# Designing a nanobody against a p2 response regulator binding domain

The target is the p2 response regulator binding domain-containing protein of Desulfosporosinus lacus.

Target sequence: MMLKQAKNMEREYCITIHFEESGEADNEKALLLLYCMMKFADIIHYYPTDLVSDKECARIIKEEGFRIQFKTRYEPYELRAFFSKKCSFDIDVGI

Starting nanobody, numbered sequentially like the target: QVQLQESGGGLVQAGGSLRLSCAASGNILRIILMGWYRQAPGKEREFVASILLTGSTDYADSVKGRFTISRDNAKNTVYLQMNSLKPEDTAVYYCAVDALLRGTRFKVYQYWGQGTQVTVSS

Computed backbone of the complex, before any changes:
Amino acid sequence: MMLKQAKNMEREYCITIHFEESGEADNEKALLLLYCMMKFADIIHYYPTDLVSDKECARIIKEEGFRIQFKTRYEPYELRAFFSKKCSFDIDVGI
Amino acid sequence: QVQLQESGGGLVQAGGSLRLSCAASGNILRIILMGWYRQAPGKEREFVASILLTGSTDYADSVKGRFTISRDNAKNTVYLQMNSLKPEDTAVYYCAVDALLRGTRFKVYQYWGQGTQVTVSS
């Protein structure tokens, strides 16, 4: 019983994502990342918040990274596997 | 809040072609994923093809090489070009979209069309 409870407990994370420089604009990469993450996480906050803006949002993400605050039941090692897996980008994670 | 209008279905002989269209309208900020599914009588709905906002595509094995999905982001419209049609392609074809709506927090909603009949005769 206690093990099952702990297994279902949600944890809160704050990470900064740095996308690889090739490929789509960073605001589009961020949008797709959130789309994938919402399937297993509750997205609390993210910065920059205007992901539809082509130039300003993509510039901020490239210079400062994409910051996300979210809750999930997954452990840190599972999240690192997700962010390190073959997505359309490689990610540096600061958990 | 989002409506999908499918068109282009009909009756066609085996070996023929059809082009399906689906236009999404409503309070849409960005459509992330657009796709086609089909359901034959007595069967479960099955995936046919999908296309991401970036243009990246995915196809069911049964349609690879015969069907081509494309999208027009300016019109929020998805297309399915169906070539070399076979009787087993006979089904109701449904479009579906995963859309981020205006004025919402980051939540993506899935919407379905009413379906369009495709009948392929021998």

Every structure and binding outcome here is a computed prediction, with no measured affinity behind it.

## Contacts across the three loops

The binder's Leu29, in CDR1, touches the target's Val52, while Phe106, in CDR3, lies against the target's Leu31, Leu34, Tyr35 and Tyr46. Would Leu29 to Met with Phe106 to Leu be a predicted gain or loss for binding? A loss. The design has no reliable pose, and the mutations' effects cannot be separated. The starting nanobody remains the current lead.

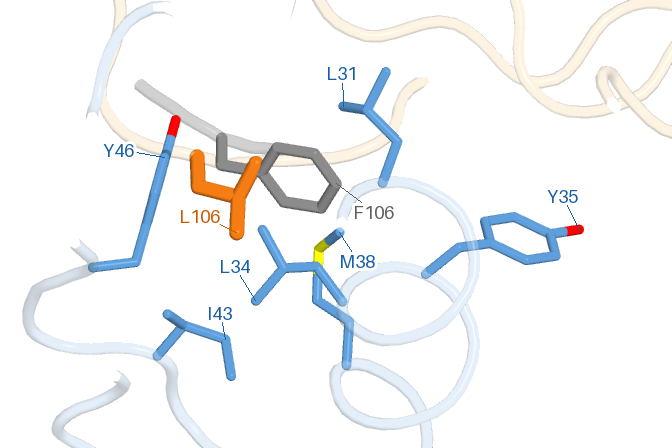
Phe106 to Leu near the target's Leu31, Leu34, Tyr35 and Tyr46, with the old side chain gray, the new one orange and target residues blue. Throughout, dashed lines are the polar contacts of just the one model drawn; the description keeps to bonds found in a majority of the models.

Gln110, in the binder's CDR3, has no lasting target contact. Would Gln110 to Lys tighten or loosen the predicted grip? Neither, likely, so it is not kept. Lysine finds no partner either, although the binder's Thr54 now meets the target's Leu32.

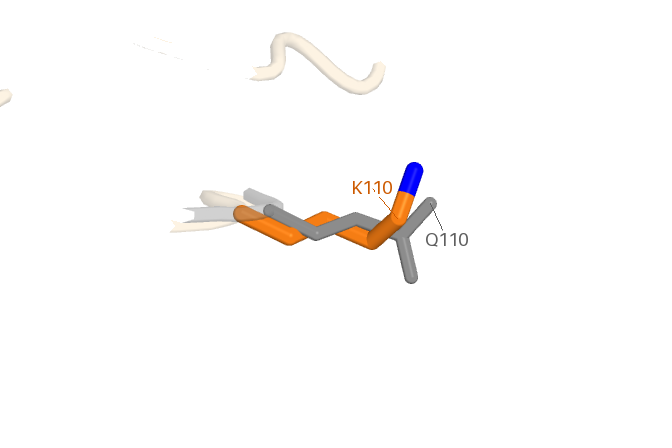
Gln110 to Lys, with no target residue close enough to draw.

Leu53, in the binder's CDR2, rests on the target's helical residues Leu31 and Leu32. True or false: with Leu53 to Tyr, predicted binding falls below the current lead's. False; it improves, and this design becomes the current lead. Tyrosine keeps both contacts, reaches the target's Glu28, and hydrogen-bonds to the backbone of Glu28 and Leu32. The binder's Arg30, Leu33 and Leu52 also gain contacts. A ring that covers nonpolar surface while offering a polar tip probably suits this helix.

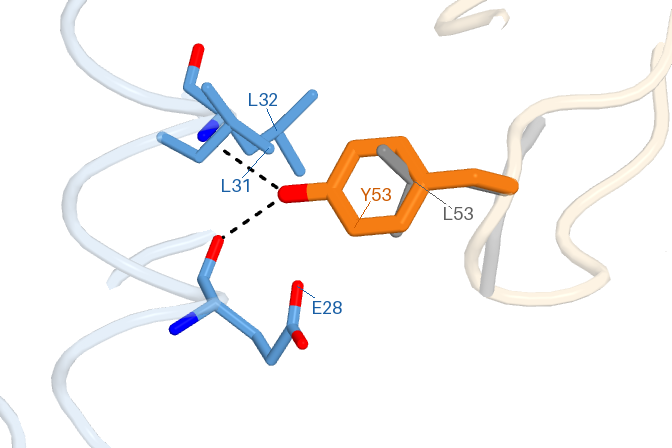
Leu53 to Tyr beside the target's Glu28, Leu31 and Leu32.

## CDR3 and its surroundings

The binder's Arg105 and Lys107 flank Phe106 without steadily touching the target. Does Arg105 to Gly with Lys107 to Arg sacrifice predicted binding strength? No, strength improves, and both join the current lead. Gly105 grazes Tyr46 on a target strand, while Arg107 stays uninvolved. Glycine may let the loop settle closer, but neither mutation is tested alone.

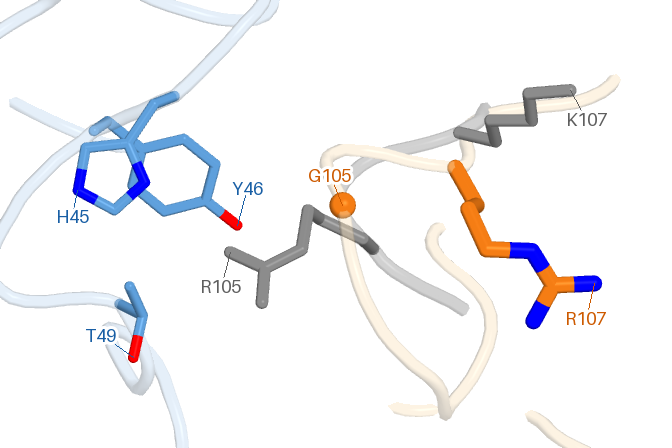
Arg105 to Gly and Lys107 to Arg near the target's His45, Tyr46 and Thr49.

The binder's Gln110 is still out of steady contact. Is modelled binding tighter or looser after Gln110 to Lys in this new setting? Neither, really, and glutamine stays. The binder's Gly105 gains a backbone hydrogen bond to the target's Tyr46, while Thr54 loses touch with the target's Glu24. Lysine itself engages nothing, which may explain the indifference.

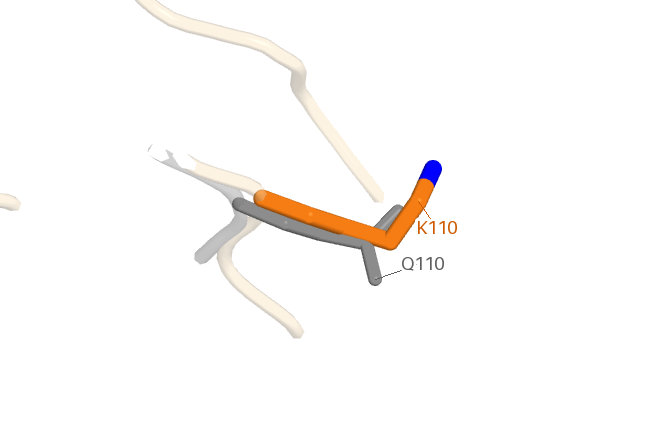
Gln110 to Lys, with no target residue within drawing range.

The binder's Phe106 now touches the target's Leu31, Leu34, Tyr35, Met38 and Tyr46. Quick check on Phe106 to Trp: predicted gain, loss or wash? A large loss, so phenylalanine stays. Tryptophan keeps those contacts and adds the target's Ile43, so the contacts alone do not explain the result. Its larger ring may fit awkwardly between helix and strands.

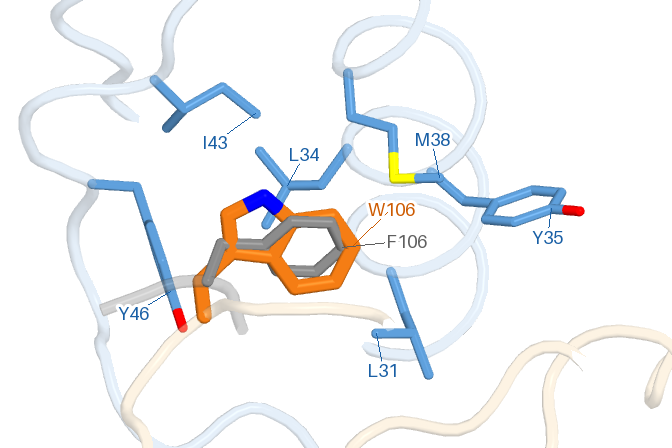
Phe106 to Trp among the target's Leu31, Leu34, Tyr35, Met38, Ile43 and Tyr46.

## CDR1 and CDR2 beside the target's Tyr35 and Glu24

Ile32, in the binder's CDR1, leans on the target's Tyr35. Would Ile32 to Leu be a gain or a loss for predicted binding? A loss, and it is dropped. Leucine touches both Tyr35 and Leu31 of the target, so lost contact is not the explanation. Isoleucine's branching near the backbone may support the loop better.

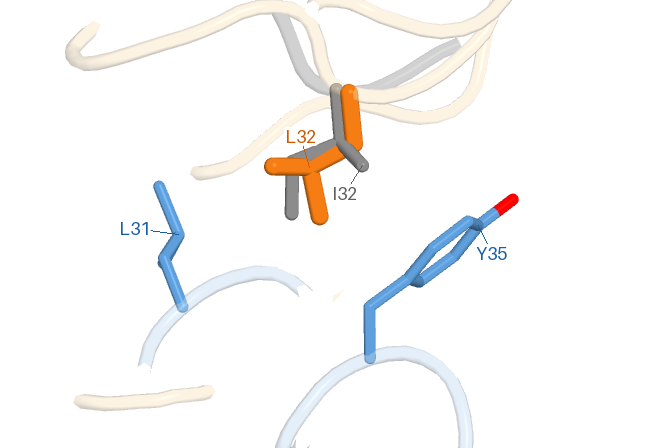
The binder's Ile32 to Leu beside the target's Leu31 and Tyr35.

The binder's Thr54, in CDR2, meets Glu24 in a target loop, while Arg102, in CDR3, has no stable contact. Would Thr54 to Ile with Arg102 to Pro tighten or loosen the modelled grip? Tighten it, and both enter the current lead. Ile54 still meets Glu24, and Pro102 finds no partner. Isoleucine could cover more of the glutamate's carbon chain, or proline could stiffen CDR3; the credit cannot be divided.

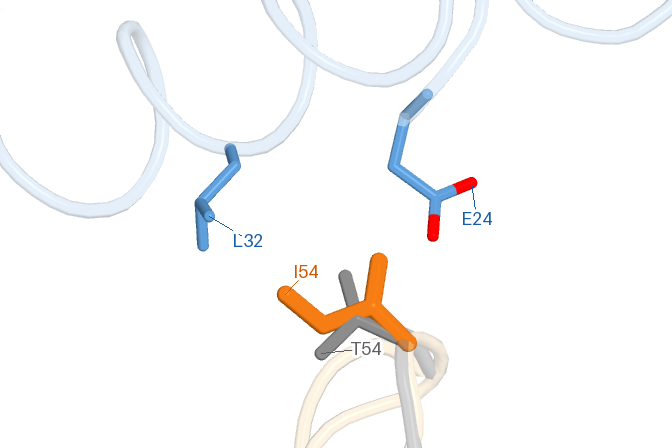
Thr54 to Ile near the target's Glu24 and Leu32.

The binder's Ile32 now touches the target's Leu31 and Tyr35, and Ile54 touches its Glu24. True or false: with Ile32 to Asn and Ile54 to Leu, the nanobody is predicted to bind less well than the current lead. True, far less well, and both are discarded. No dependable pose emerges. Polar asparagine may be a poor partner for this nonpolar patch, though Leu54 could contribute.

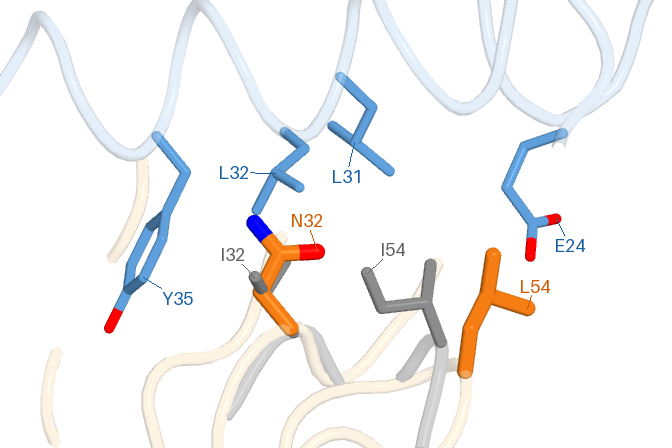
Ile32 to Asn and Ile54 to Leu, overlaid on the earlier pose near the target's Glu24, Leu31, Leu32 and Tyr35.

## The target helix and neighboring strands

The binder's Tyr53 holds the target's Glu28, Leu31 and Leu32, while Val108, in CDR3, sits against the target's Tyr35 and Met38. Does Tyr53 to Val with Val108 to Met sacrifice computed binding strength? Yes, heavily, and the current lead stands. The model cannot place this design with confidence. Valine lacks tyrosine's reach and side-chain hydrogen bonding, and methionine may crowd its site.

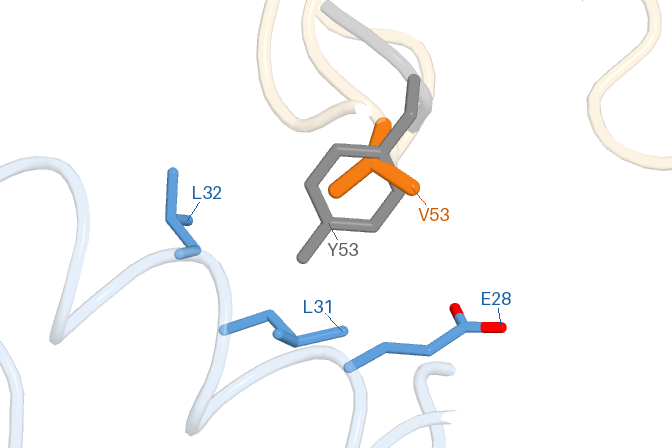
Tyr53 to Val beside the target's Glu28, Leu31 and Leu32.

In the current lead, Phe106 spans the target's Leu31, Leu34, Tyr35, Met38, Ile43 and Tyr46. Should we expect tighter or looser binding after Phe106 to Leu alone? Looser, so it is not adopted. Leucine gives up the target's Leu31 and Tyr35 but keeps the rest, and new contacts from the binder's Leu29 and Ile54 do not compensate. It seems too small to cover the whole site.

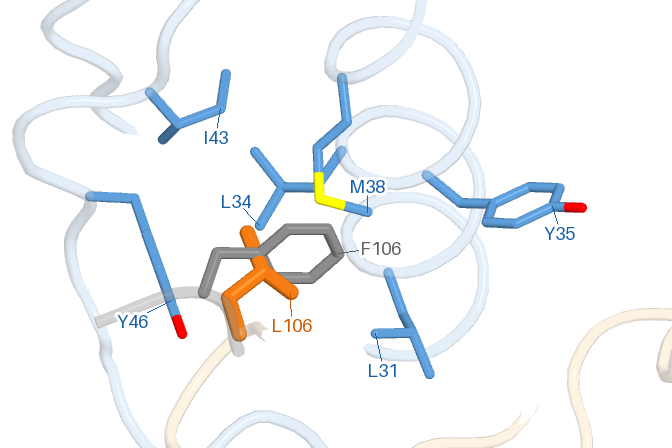
Phe106 to Leu among the target's Leu31, Leu34, Tyr35, Met38, Ile43 and Tyr46.

The binder's Tyr53 both covers the target helix and hydrogen-bonds to its backbone. Quick check on Tyr53 to Lys: gain, loss or wash in the prediction? A large loss, and tyrosine stays. There is no trustworthy pose. Although the target's Glu28 offers an opposite charge, a flexible, charged chain probably cannot replace a ring against the target's leucines.

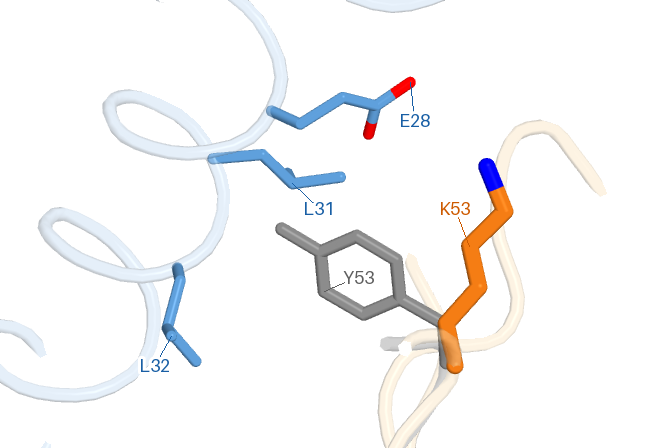
Tyr53 to Lys, overlaid on the earlier pose beside the target's Glu28, Leu31 and Leu32.

The binder's Phe106 occupies a largely nonpolar site between the target's helix and strands. Would Phe106 to Gln be a computed gain or loss for binding? A large loss, leaving the current lead unchanged. The design finds no convincing pose. Burying a polar amide here would probably cost its hydrogen bonds to water with little in return.

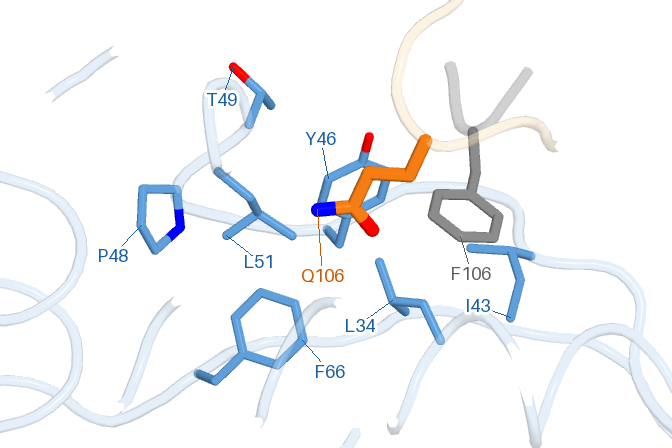
Phe106 to Gln, overlaid on the earlier pose near the target's Leu34, Ile43, Tyr46 and Phe66.

The binder's Leu52 touches the target's Leu32 and Tyr35, beside Tyr53 and its backbone hydrogen bonds to the target. Would Leu52 to Ala with Tyr53 to His tighten or loosen the predicted grip? Loosen it greatly, so neither is kept. Ala52 retains only the target's Leu32, and His53 merely brushes Glu28, without the hydrogen bonds. The binder's Leu29 and Ile54 gain contacts, but the two smaller side chains probably leave too much helix uncovered.

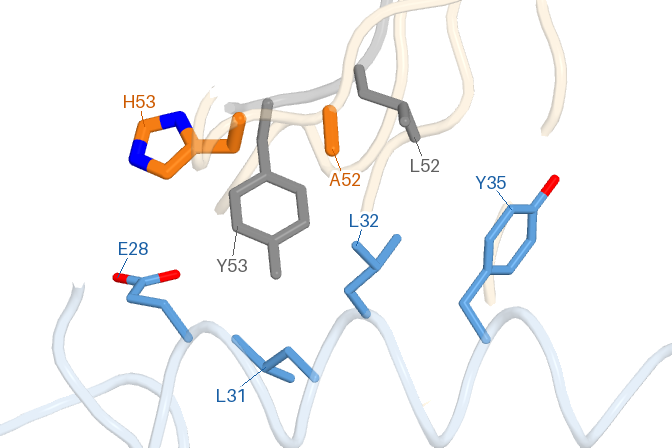
Leu52 to Ala and Tyr53 to His near the target's Glu28, Leu31, Leu32 and Tyr35.

The binder's Tyr53 and Val108 contact separate stretches of the target helix, around Leu31 and Met38 respectively. True or false: with Tyr53 to Gly and Val108 to Ser, modelled binding is weaker than the current lead's. True, much weaker, and the design is set aside. Its pose is uncertain. Both mutations remove nonpolar surface, so either could be responsible.

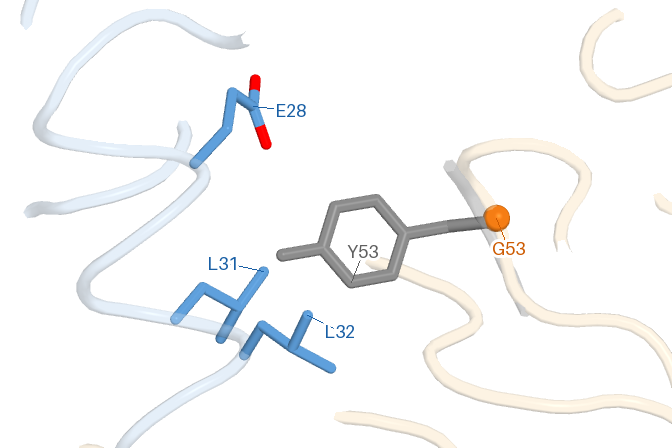
Tyr53 to Gly, overlaid on the earlier pose beside the target's Glu28, Leu31 and Leu32.

The binder's Leu52 and Tyr53 together cover the target's Glu28, Leu31, Leu32 and Tyr35. Does Leu52 to Ala with Tyr53 to Phe sacrifice expected binding strength? Yes, a great deal, and both are dropped. No pose is well supported. Phenylalanine keeps the ring but lacks the hydroxyl, which suggests that this group matters, although shortening Leu52 could also explain the loss.

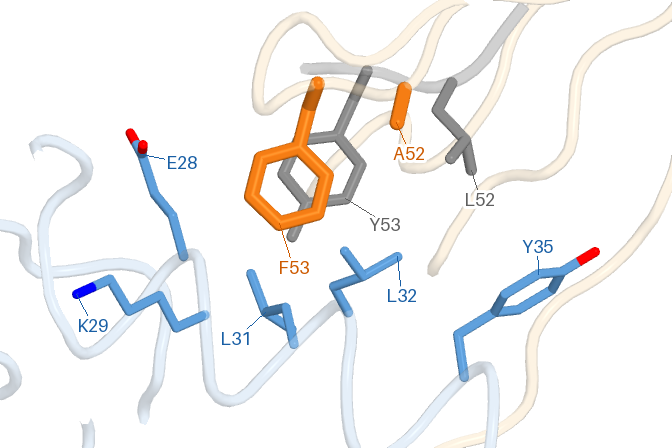
Leu52 to Ala and Tyr53 to Phe near the target's Glu28, Leu31, Leu32 and Tyr35.

The binder's Val108 nestles against the target's Tyr35 and Met38. Is predicted binding tighter or looser after Val108 to Tyr? Much looser, so valine stays. Tyrosine touches the same residues, and the contacts offer no clear explanation. Its bulk may strain a site suited to a compact nonpolar group.

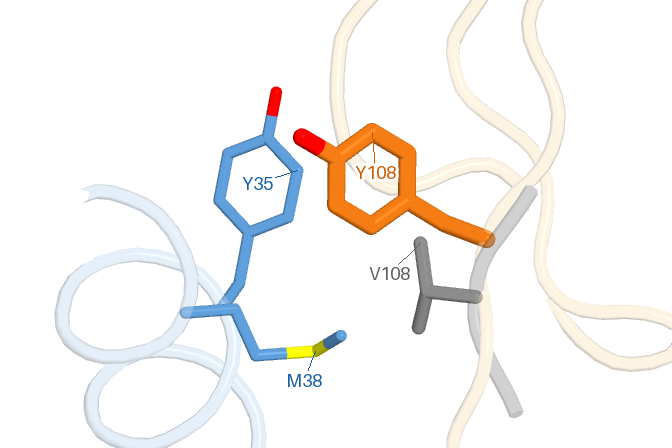
Val108 to Tyr beside the target's Tyr35 and Met38.

The ring of the binder's Phe106 reaches from the target's Leu31 across to its Ile43 and Tyr46. Quick check on Phe106 to Pro: modelled gain, loss or wash? A large loss, and the current lead holds. The binding pose is unresolved. Proline is nonpolar but short, and it may also bend CDR3 unfavorably.

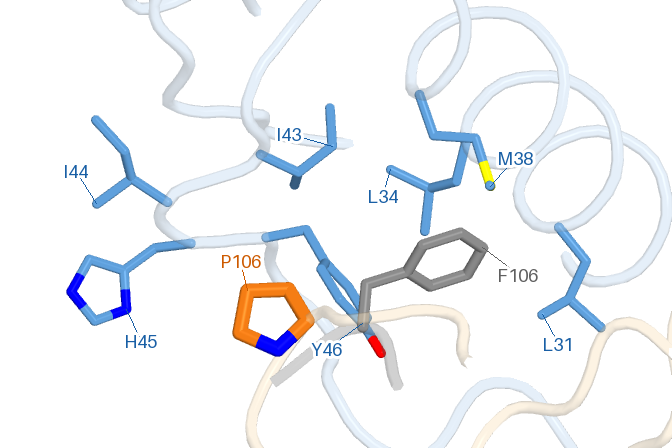
Phe106 to Pro near the target's Leu31, Leu34, Met38, Ile43 and Tyr46.

The binder's Leu33, in CDR1, touches the target's Tyr35, as does Phe106. Would Leu33 to Arg with Phe106 to Leu be a predicted gain or loss? A large loss, and neither is carried forward. No reliable pose appears. Leu106 alone causes a smaller predicted loss, so arginine likely adds to the damage, perhaps by putting charge into a nonpolar contact.

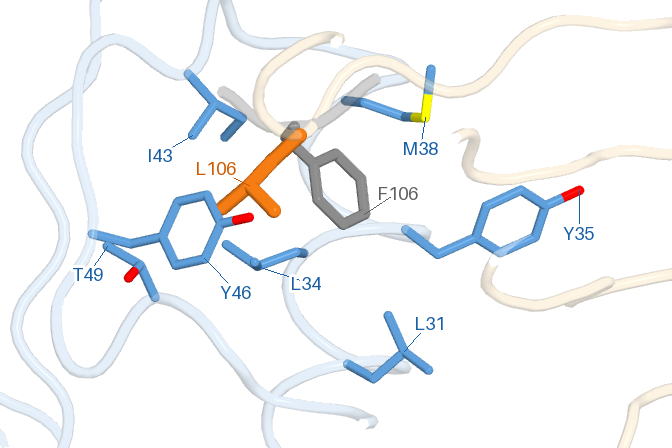
Phe106 to Leu, overlaid on the earlier pose near the target's Leu31, Leu34, Tyr35, Met38 and Tyr46.

## The whole interface

The best design carries Leu53 to Tyr, Thr54 to Ile, Arg102 to Pro, Arg105 to Gly and Lys107 to Arg. It is predicted to bind far better than the starting nanobody, with a confidently modelled interface.

Final sequence: QVQLQESGGGLVQAGGSLRLSCAASGNILRIILMGWYRQAPGKEREFVASILYIGSTDYADSVKGRFTISRDNAKNTVYLQMNSLKPEDTAVYYCAVDALLPGTGFRVYQYWGQGTQVTVSS

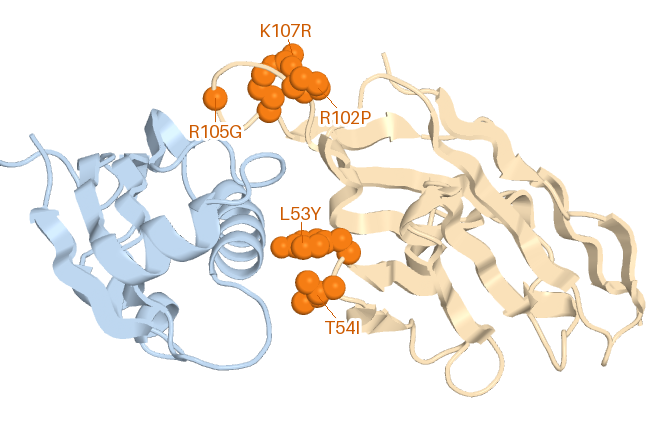
The final complex, with the target pale blue, the binder pale orange and side chains that differ from the start as orange spheres.

The predictions favor a binder that covers the target helix from Glu28 to Met38 and reaches the strand residues Ile43 and Tyr46. Two aromatic side chains appear to anchor it. At binder position 53, tyrosine combines nonpolar contact with hydrogen bonds to the target backbone. At 106, phenylalanine outperforms every larger, smaller or polar replacement tried.

Around the target's Tyr35, the predictions favor keeping the binder's nonpolar Ile32, Leu33, Leu52 and compact Val108. Polar contacts complete the modelled interface: the binder's Arg30 forms a salt bridge with the target's Glu28, Asp98 hydrogen-bonds to Tyr35, and the Gly105 backbone hydrogen-bonds to Tyr46. The binder's Ile54, Pro102, Gly105 and Arg107 are supported only in the pairs in which they arrive, and lysine at 110 makes little difference.

The predictions disfavor shrinking either aromatic anchor, placing charged or polar groups on the nonpolar contacts, and adding bulk at binder positions 106 or 108, even when a larger side chain touches more of the target.